Mutating a nanobody against a Bacillota acyltransferase

The target is an acyltransferase from Bacillota, possibly just one domain of it, and the binder is a 123-residue nanobody. All structures and binding changes here come from computer prediction, and none is measured at the bench. Residues are numbered sequentially along each chain, not by an antibody scheme.

Target sequence: MLYRNTGLYLDSNQAVIEIGDHTFLNRRSEILCKQNVRIGSHCAISWDVTITDTDYHELEGTETTSPVVIGDHVWIGCRATILKGVTIGPGAVVAAGAVVSKDVPARTLVAGVPAKPIRDNVIWSL

Starting nanobody: QVQLVESGGGLVQAGGSLRLSCAASGATFSIGLMTWFRQAPGKEREFVAAVRLDFGDTTYLPSVKGRFTISRDNAKNTVYLQMSSLKPEDTAVYYCGGIPPGSIATEGNVVYWGQGTQVTVSS

In silico complex, binder last:
């Protein structure tokens, strides 16, 4: 389910966005995709979230695009940013306002800029 | 508006089993997670297990994982804690807690508490 003013941006001929069943993106959230962004089932993506698989800055010899993979039952808090190449394990929670630049293990709460693990073995519901 | 009632506590020998029940009544749609906490004498209350009422996902305190199983019966608005291979250190008052949707399972997020049921494991 996509709420008001959400954006799915396919910025290349090869870009693919996949979103599983029972996942929603709330108001003003956007996915910026040049290669691949995959989001599992039963995820809650809050408002004003940005998910991008690319830096959009092409510097000499550096990789600017790498796939984002988000597992099942992930909660992404409002105003969080998910950066290129990140894998978020199932059941993880990304706190509001967090900037995620590294993988998040399953069922882990991460917070901050840059996001860091705060708690293991979390469980959440909507 | 939600009432939680625990039952099933008692005295058991080490290695034994007990099943705790937590029956919920009232506005039960306001609960997203059901939890168990326990408090041993002189210690802080600690998380034991939680179950997500919509899809049944569970999590456990590491020291009880593999010995305790939390389960739900949504038709009866009841959550169970099956405790096996009990040890004297499992002796505590066990509390059922209800957490509204949109929260993670922490003691501070519990809005509805039961009265507690005593579990005593003799050596």

The starting design sits on the target's C-terminal loop. Leu33 in CDR1 and Arg52 in CDR2 lie against target Ile123, Trp124 and Ser125. Elsewhere in CDR2, Phe55 rests on target His42, while Thr58 and Thr59 hydrogen-bond to target Arg107. Thr59 also bonds to the backbone of target Asn121 and lies against Ile123.

In CDR3, Gly102 and Ala105 form backbone-to-backbone hydrogen bonds with target Ser125 and Ile123, respectively. Pro101 meets target Leu126, Ile104 meets Ile123 and Trp124, and Thr106 meets Arg119. Every mutation below is in the nanobody, and each trial is compared with the parent, the best design up to that point.

Trial 1. With A50L, computed binding goes down. Ala50 in CDR2 only grazes target Ile123, and leucine might seem a natural way to enlarge that hydrophobic contact. The model cannot place the variant with confidence, however, so there may be no room for the larger side chain.

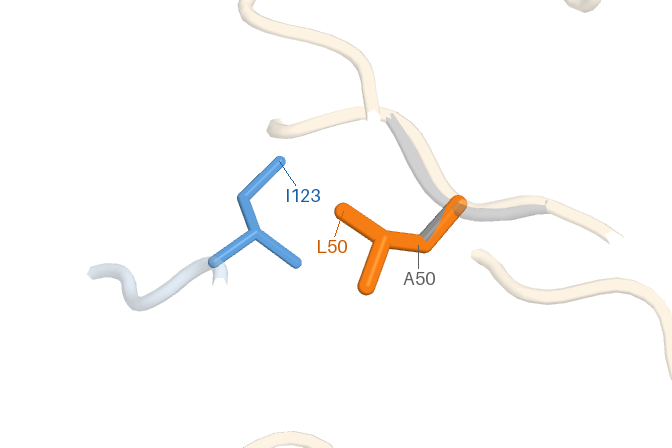
A50L near target Ile123, with the variant laid onto the parent's pose; in close-ups the old side chain is gray, the new one orange and target residues blue. In every panel, a dashed line is a polar contact in that particular model; the text goes by what most predictions agree on, which may be fewer bonds.

Trial 2. F29S+L33D+S103G weakens the modelled interface and leaves the pose uncertain. Phe29 in CDR1 has no steady target contact, and Ser103 in CDR3 only brushes the surface. Leu33 covers target Ile123, Trp124 and Ser125, a largely nonpolar patch that would poorly suit a charged aspartate. That makes L33D a suspect, though the three mutations cannot be separated.

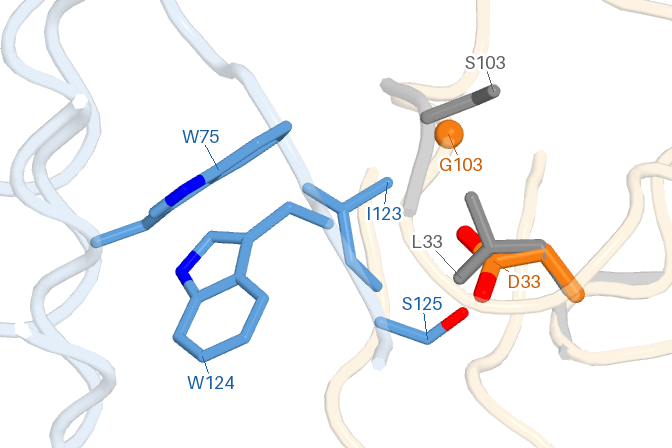
L33D and S103G laid onto the parent's pose, with target Trp75, Ile123, Trp124 and Ser125.

Trial 3. R52S raises computed binding. Arg52 lies along target Ile123, Trp124 and Ser125, whereas serine keeps only Ile123, and Ile104 also loses its packing against Trp124. In exchange, the backbone of Gly32 bonds to target Ser125, and target His73 gains packing from Phe55 and a hydrogen bond from Asp57. Removing the long arginine probably lets the surrounding loops settle closer. The R52S design becomes the parent.

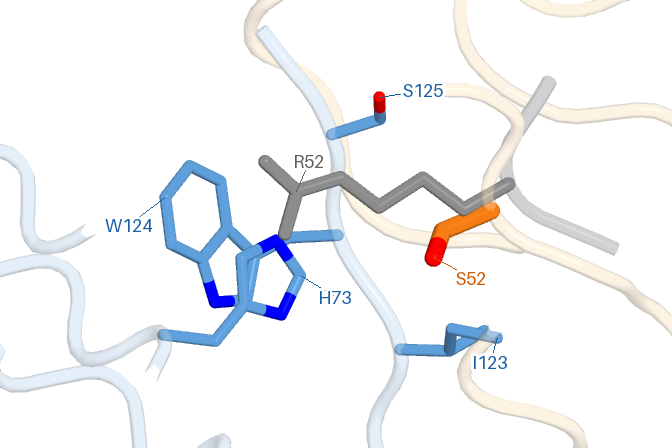
R52S with target His73, Ile123, Trp124 and Ser125.

Trial 4. Under A50V+D54N+P101M, the modelled interface deteriorates sharply, and no reliable pose emerges. In the parent, Asp54 in CDR2 hydrogen-bonds to target Ser125 and the backbone of Leu126, Pro101 rests on Leu126, and Ala50 skims Ile123. Asparagine removes a charge, methionine removes a constraint on the loop, and valine adds bulk. Any of these could contribute.

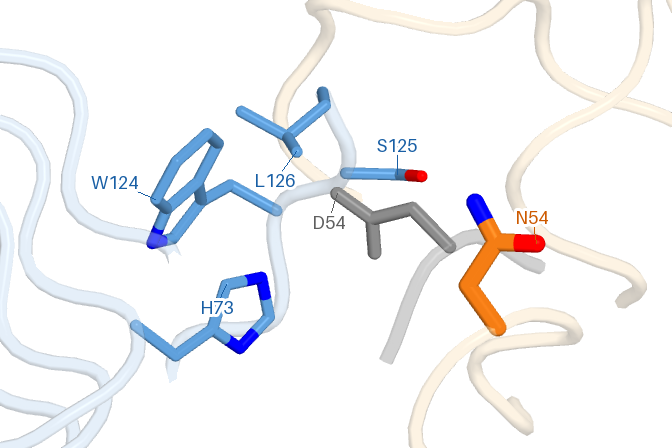
D54N with target His73, Trp124, Ser125 and Leu126.

Trial 5. S52Y+D57H+I104E sends computed binding far down. Ser52 and Asp57 both lie against target Ile123, and Asp57 also bonds to His73. Ile104 lightly touches a mostly hydrophobic area that includes target Trp75 and Val93. The variant cannot be placed reliably, but plausible costs include renewed bulk at 52, a disturbed hydrogen bond at 57 and a charge in nonpolar surroundings at 104.

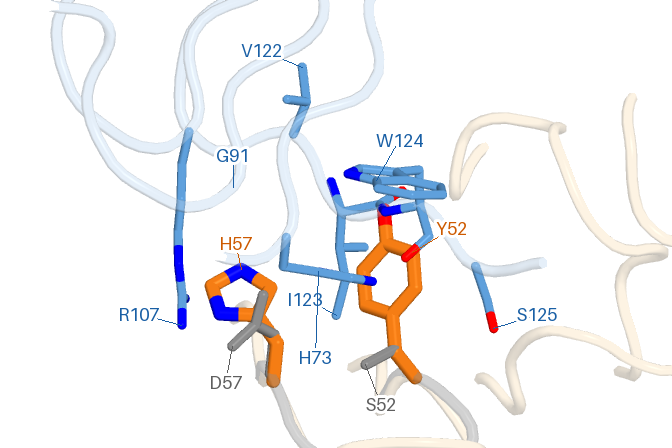
D57H and S52Y laid onto the parent's pose, with target residues including His73, Arg107 and Ile123 to Ser125.

Trial 6. After S52P, predicted binding falls steeply and the placement becomes doubtful. Ser52 sits against target Ile123. Proline is also fairly small, but it restricts the backbone and lacks an amide hydrogen, which may distort CDR2. Small size alone does not seem to be enough here.

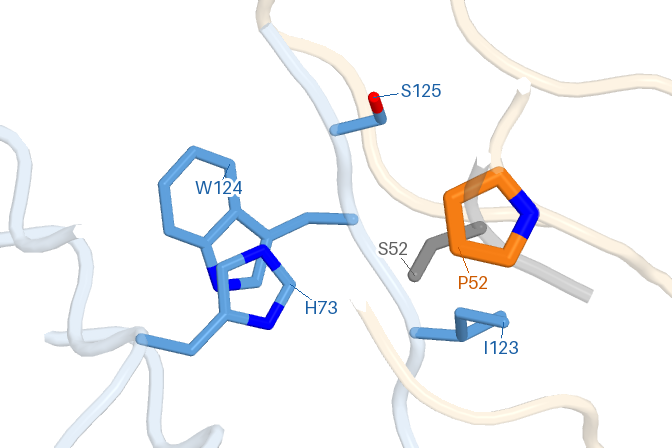
S52P with target His73, Ile123, Trp124 and Ser125.

Trial 7. G32N+S52Y+P101F makes the modelled interface much poorer, with no dependable pose. The parent's Gly32 bonds through its backbone to target Ser125, Ser52 meets Ile123, and Pro101 meets Leu126. All three replacements are larger, so together they may crowd the target's C-terminal loop, although no single one can be blamed.

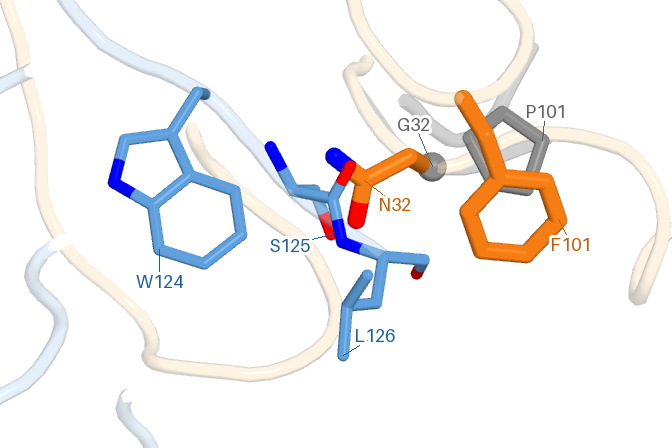
P101F and G32N laid onto the parent's pose, with target Trp124, Ser125 and Leu126.

Trial 8. G102M improves the modelled interface. Gly102 offers only its backbone hydrogen bond to target Ser125. Methionine keeps that bond and adds a flexible, nonpolar side chain against target Trp75, Trp124 and Leu126, apparently filling space that glycine leaves empty. Asp54 also gains a backbone bond to Ser125 and contact with Leu126. The parent now carries R52S+G102M.

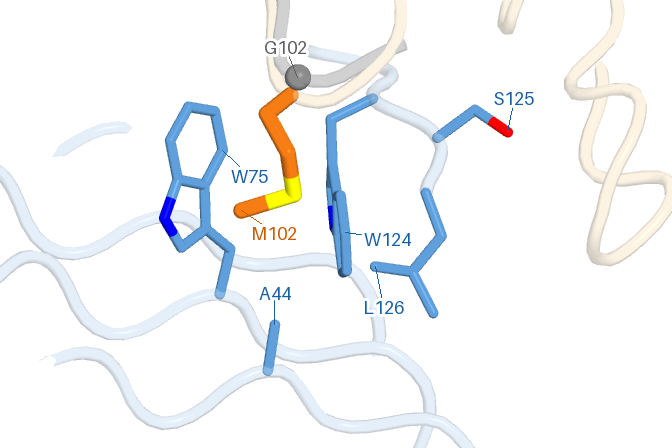
G102M with target Ala44, Trp75, Trp124, Ser125 and Leu126.

Trial 9. With F55E+I104L+T106D, computed binding goes up. Phe55 lies against target His42 and His73; glutamate gives up His42 but keeps His73 and hydrogen-bonds to it. Leu104 sits firmly against target Trp75 and Leu109, which isoleucine only skims. Asp106 turns threonine's faint contact with target Arg119 into a salt bridge.

Elsewhere, Thr59 recovers its bond to the backbone of target Asn121, while contacts are lost between Leu33 and target Ser125, Ser52 and target Ile123, and Asp54 and target His73. Each new side chain suits its partner chemically, but the gain belongs to the group. All three join the parent.

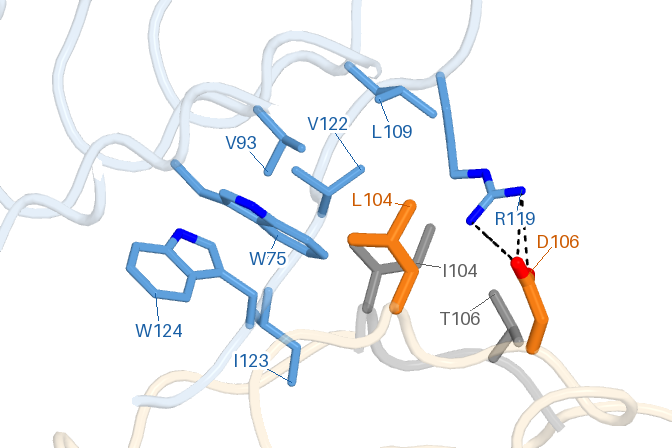
I104L and T106D with target residues including Trp75, Val93, Leu109 and Arg119.

Trial 10. L33F+S103K+D106W causes a large drop in computed binding, and the model finds no trustworthy pose. Tryptophan cannot reproduce the salt bridge from Asp106 to target Arg119. Phenylalanine may be too bulky where Leu33 meets target Ile123 and Trp124, and lysine brings a charge to the edge of the same patch. Their separate effects are unknown.

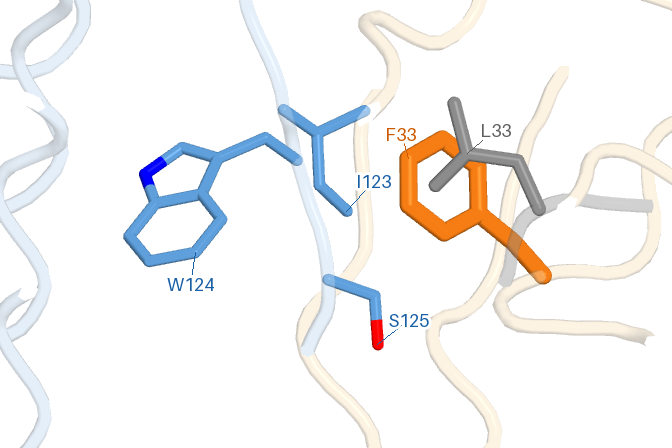
L33F with target Ile123, Trp124 and Ser125.

Trial 11. The modelled interface deteriorates with V51Q+S52T+L53P. The parent's three CDR2 residues make only light contact. Gln51 remains marginal, but Thr52 presses against target Ile123 and Ser125, and Pro53 against Ser125. Meanwhile, Gly32 and Asp54 lose hydrogen bonds to Ser125, and Asp54 loses its packing there too. The new contacts seem to displace more valuable ones, a reason to look beyond the mutated residues.

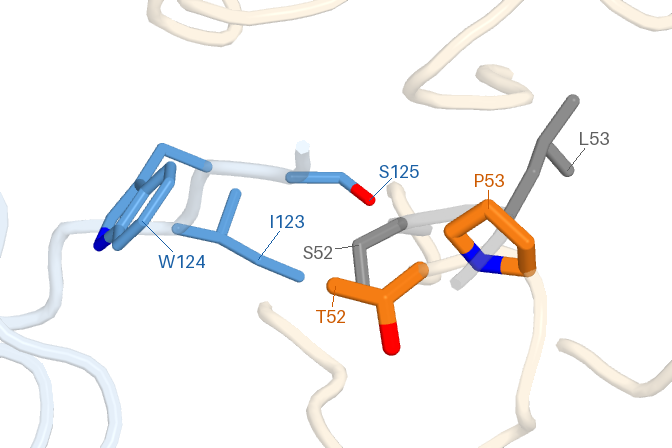
S52T and L53P with target Ile123, Trp124 and Ser125.

Trial 12. G32E lowers computed binding greatly. Gly32 in CDR1 bonds to target Ser125 through its backbone, and the glutamate variant has no convincing placement. Glutamate has the same backbone groups, so the likely problem is its bulk, its charge or the loss of a conformation that glycine allows.

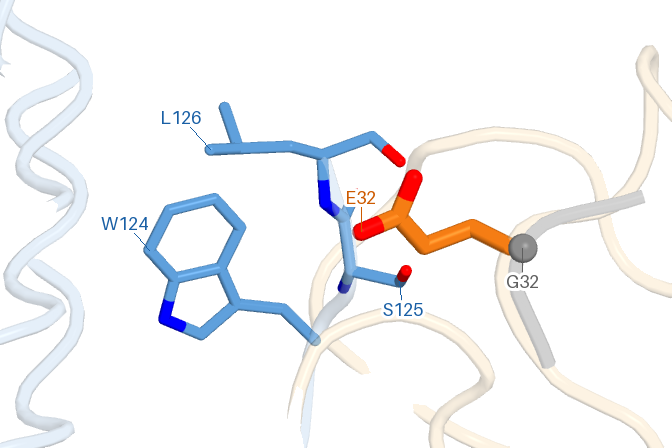
G32E laid onto the parent's pose, with target Trp124, Ser125 and Leu126.

Trial 13. For D54Y+E55G+D57G, predicted binding declines. Tyr54 makes a backbone bond to target Ser125 but lacks aspartate's other contacts with Ser125 and Leu126. Gly55 gives up the hydrogen bond to target His73, and Gly57 hardly reaches Ile123. Leu104 also slips off target Leu109. Ser52 gains packing against Ile123 and a bond to Ser125, which apparently does not make up for removing the acidic side chains of CDR2.

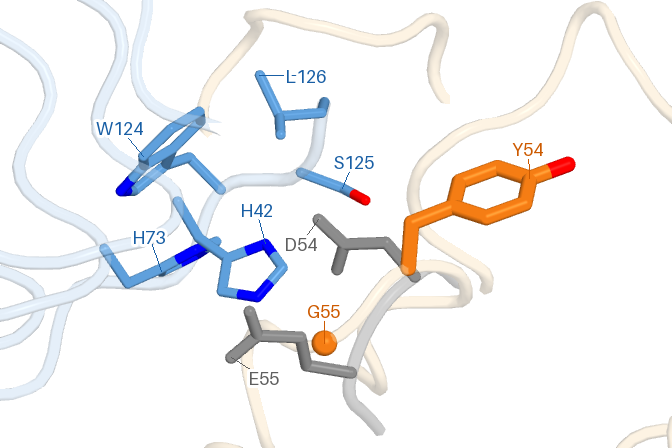
D54Y and E55G with target His42, His73, Trp124, Ser125 and Leu126.

Trial 14. L104P badly damages the modelled interface, leaving the pose unresolved. Leu104 lies against target Trp75 and Leu109. Proline is nonpolar too, but it probably cannot reach as far, and its ring may bend CDR3 out of shape.

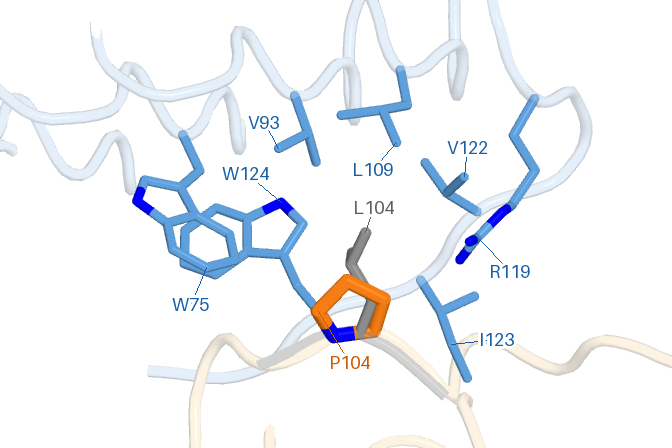
L104P laid onto the parent's pose, with target residues including Trp75, Val93 and Leu109.

Trial 15. With T59E, computed binding goes down by a wide margin. Thr59 bonds to the backbone of target Asn121 while resting against Ile123, a double role suited to its hydroxyl and methyl groups. Glutamate is longer and charged, and probably fills neither role. Although target Arg107 is nearby, the model gives no assured pose in which to judge a salt bridge.

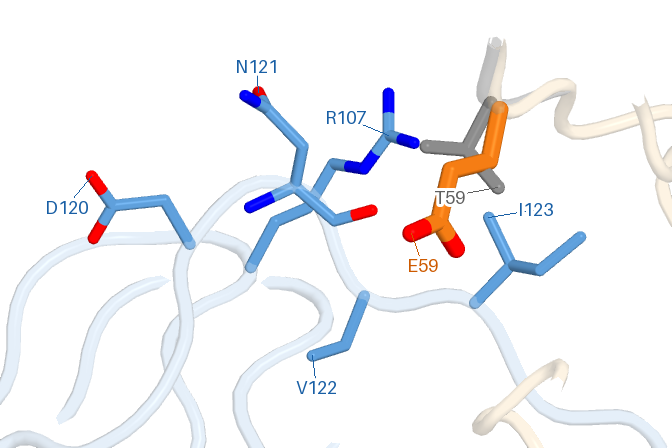
T59E laid onto the parent's pose, with target Arg107 and Asp120 to Ile123.

Trial 16. M102G produces a large deterioration in the modelled interface. The backbone bond to target Ser125 survives, but methionine's contacts with target Ala44, Trp75 and Trp124 in this parent are gone, as is the bond from Glu55 to target His73. By undoing the mutation from trial 8 on its own, this trial supports the value of the methionine side chain.

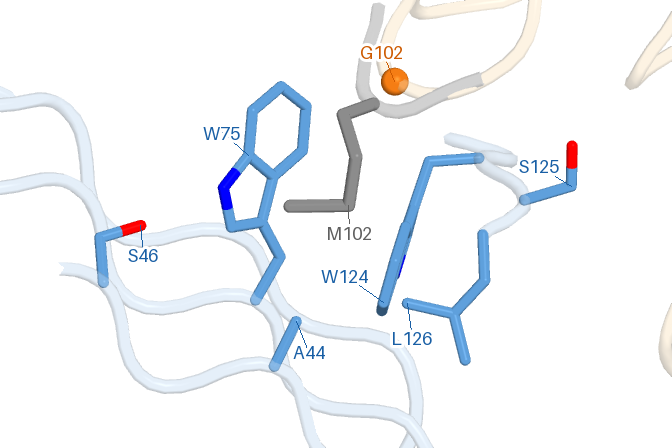
M102G with target Ala44, Ser46, Trp75, Trp124, Ser125 and Leu126.

Trial 17. A50P sharply reduces computed binding and leaves the placement uncertain. Ala50 has only slight contact with target Ile123, so lost contact does not explain the result. Since leucine also fares poorly here, the position may need a small side chain, with proline additionally straining the backbone.

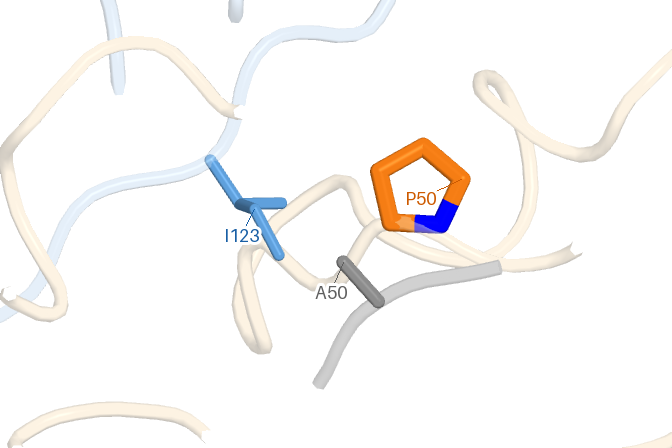
A50P laid onto the parent's pose, with target Ile123.

Trial 18. L53H+S103I+D106W takes predicted binding far below the parent's, without a reliable pose. Leu53 only brushes target Ser125, and Ser103 lightly touches Trp75, Ile123 and Trp124. The clearest loss is the charge that pairs Asp106 with target Arg119. D106W is shared with trial 10, but it has other mutations alongside it both times, so its part remains an inference.

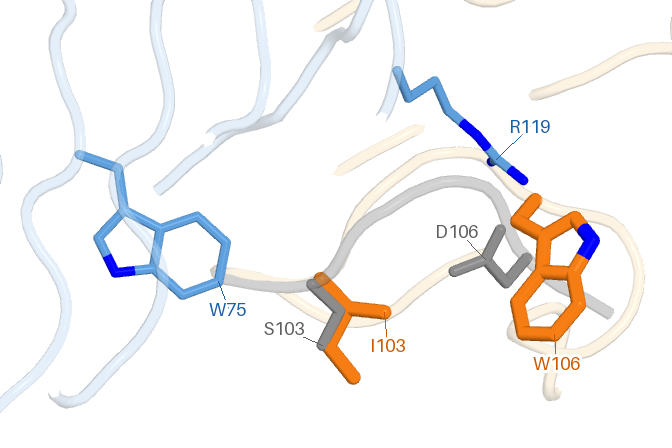
S103I and D106W with target Trp75 and Arg119.

The best design overall is the one from trial 9, carrying R52S+F55E+G102M+I104L+T106D. Its computed binding is far better than that of the starting design, and its interface is predicted with confidence.

Final nanobody: QVQLVESGGGLVQAGGSLRLSCAASGATFSIGLMTWFRQAPGKEREFVAAVSLDEGDTTYLPSVKGRFTISRDNAKNTVYLQMSSLKPEDTAVYYCGGIPPMSLADEGNVVYWGQGTQVTVSS

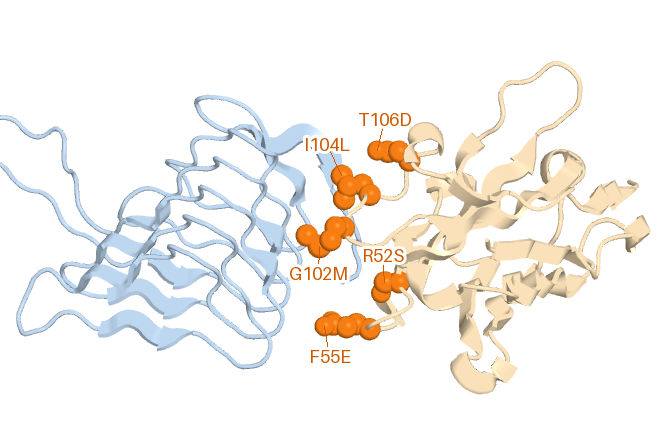
The whole final complex, with the target pale blue, the nanobody pale orange and the side chains that differ from the start as orange spheres.

The predictions favor a binder that holds the target's C-terminal loop while covering the hydrophobic surface beside it. In CDR3, that means a flexible nonpolar side chain at 102, here methionine against target Ala44, Trp75 and Trp124, with its backbone bonded to Ser125. Leucine at 104 extends the cover to target Leu109. Leu33 lies against target Ile123 and Trp124, and Pro101 against Leu126.

Around this core, the favored design places polar partners: Asp54 for target Ser125 and the Leu126 backbone, Glu55 for His73, Asp106 for Arg119, Thr59 for the Asn121 backbone, and the backbone of Thr58 for Arg107. The gain with Glu55, Leu104 and Asp106 is established only for the three together.

The predictions also favor keeping some positions small: glycine at 32, alanine at 50 and serine at 52. They argue against proline at 50, 52 or 104, glutamate at 32 or 59, and glycine at 102. More tentatively, since the evidence comes from combined mutations, they discourage putting charge on the hydrophobic patch, removing the acidic side chains, or adding packing at the expense of the hydrogen bonds to target Ser125.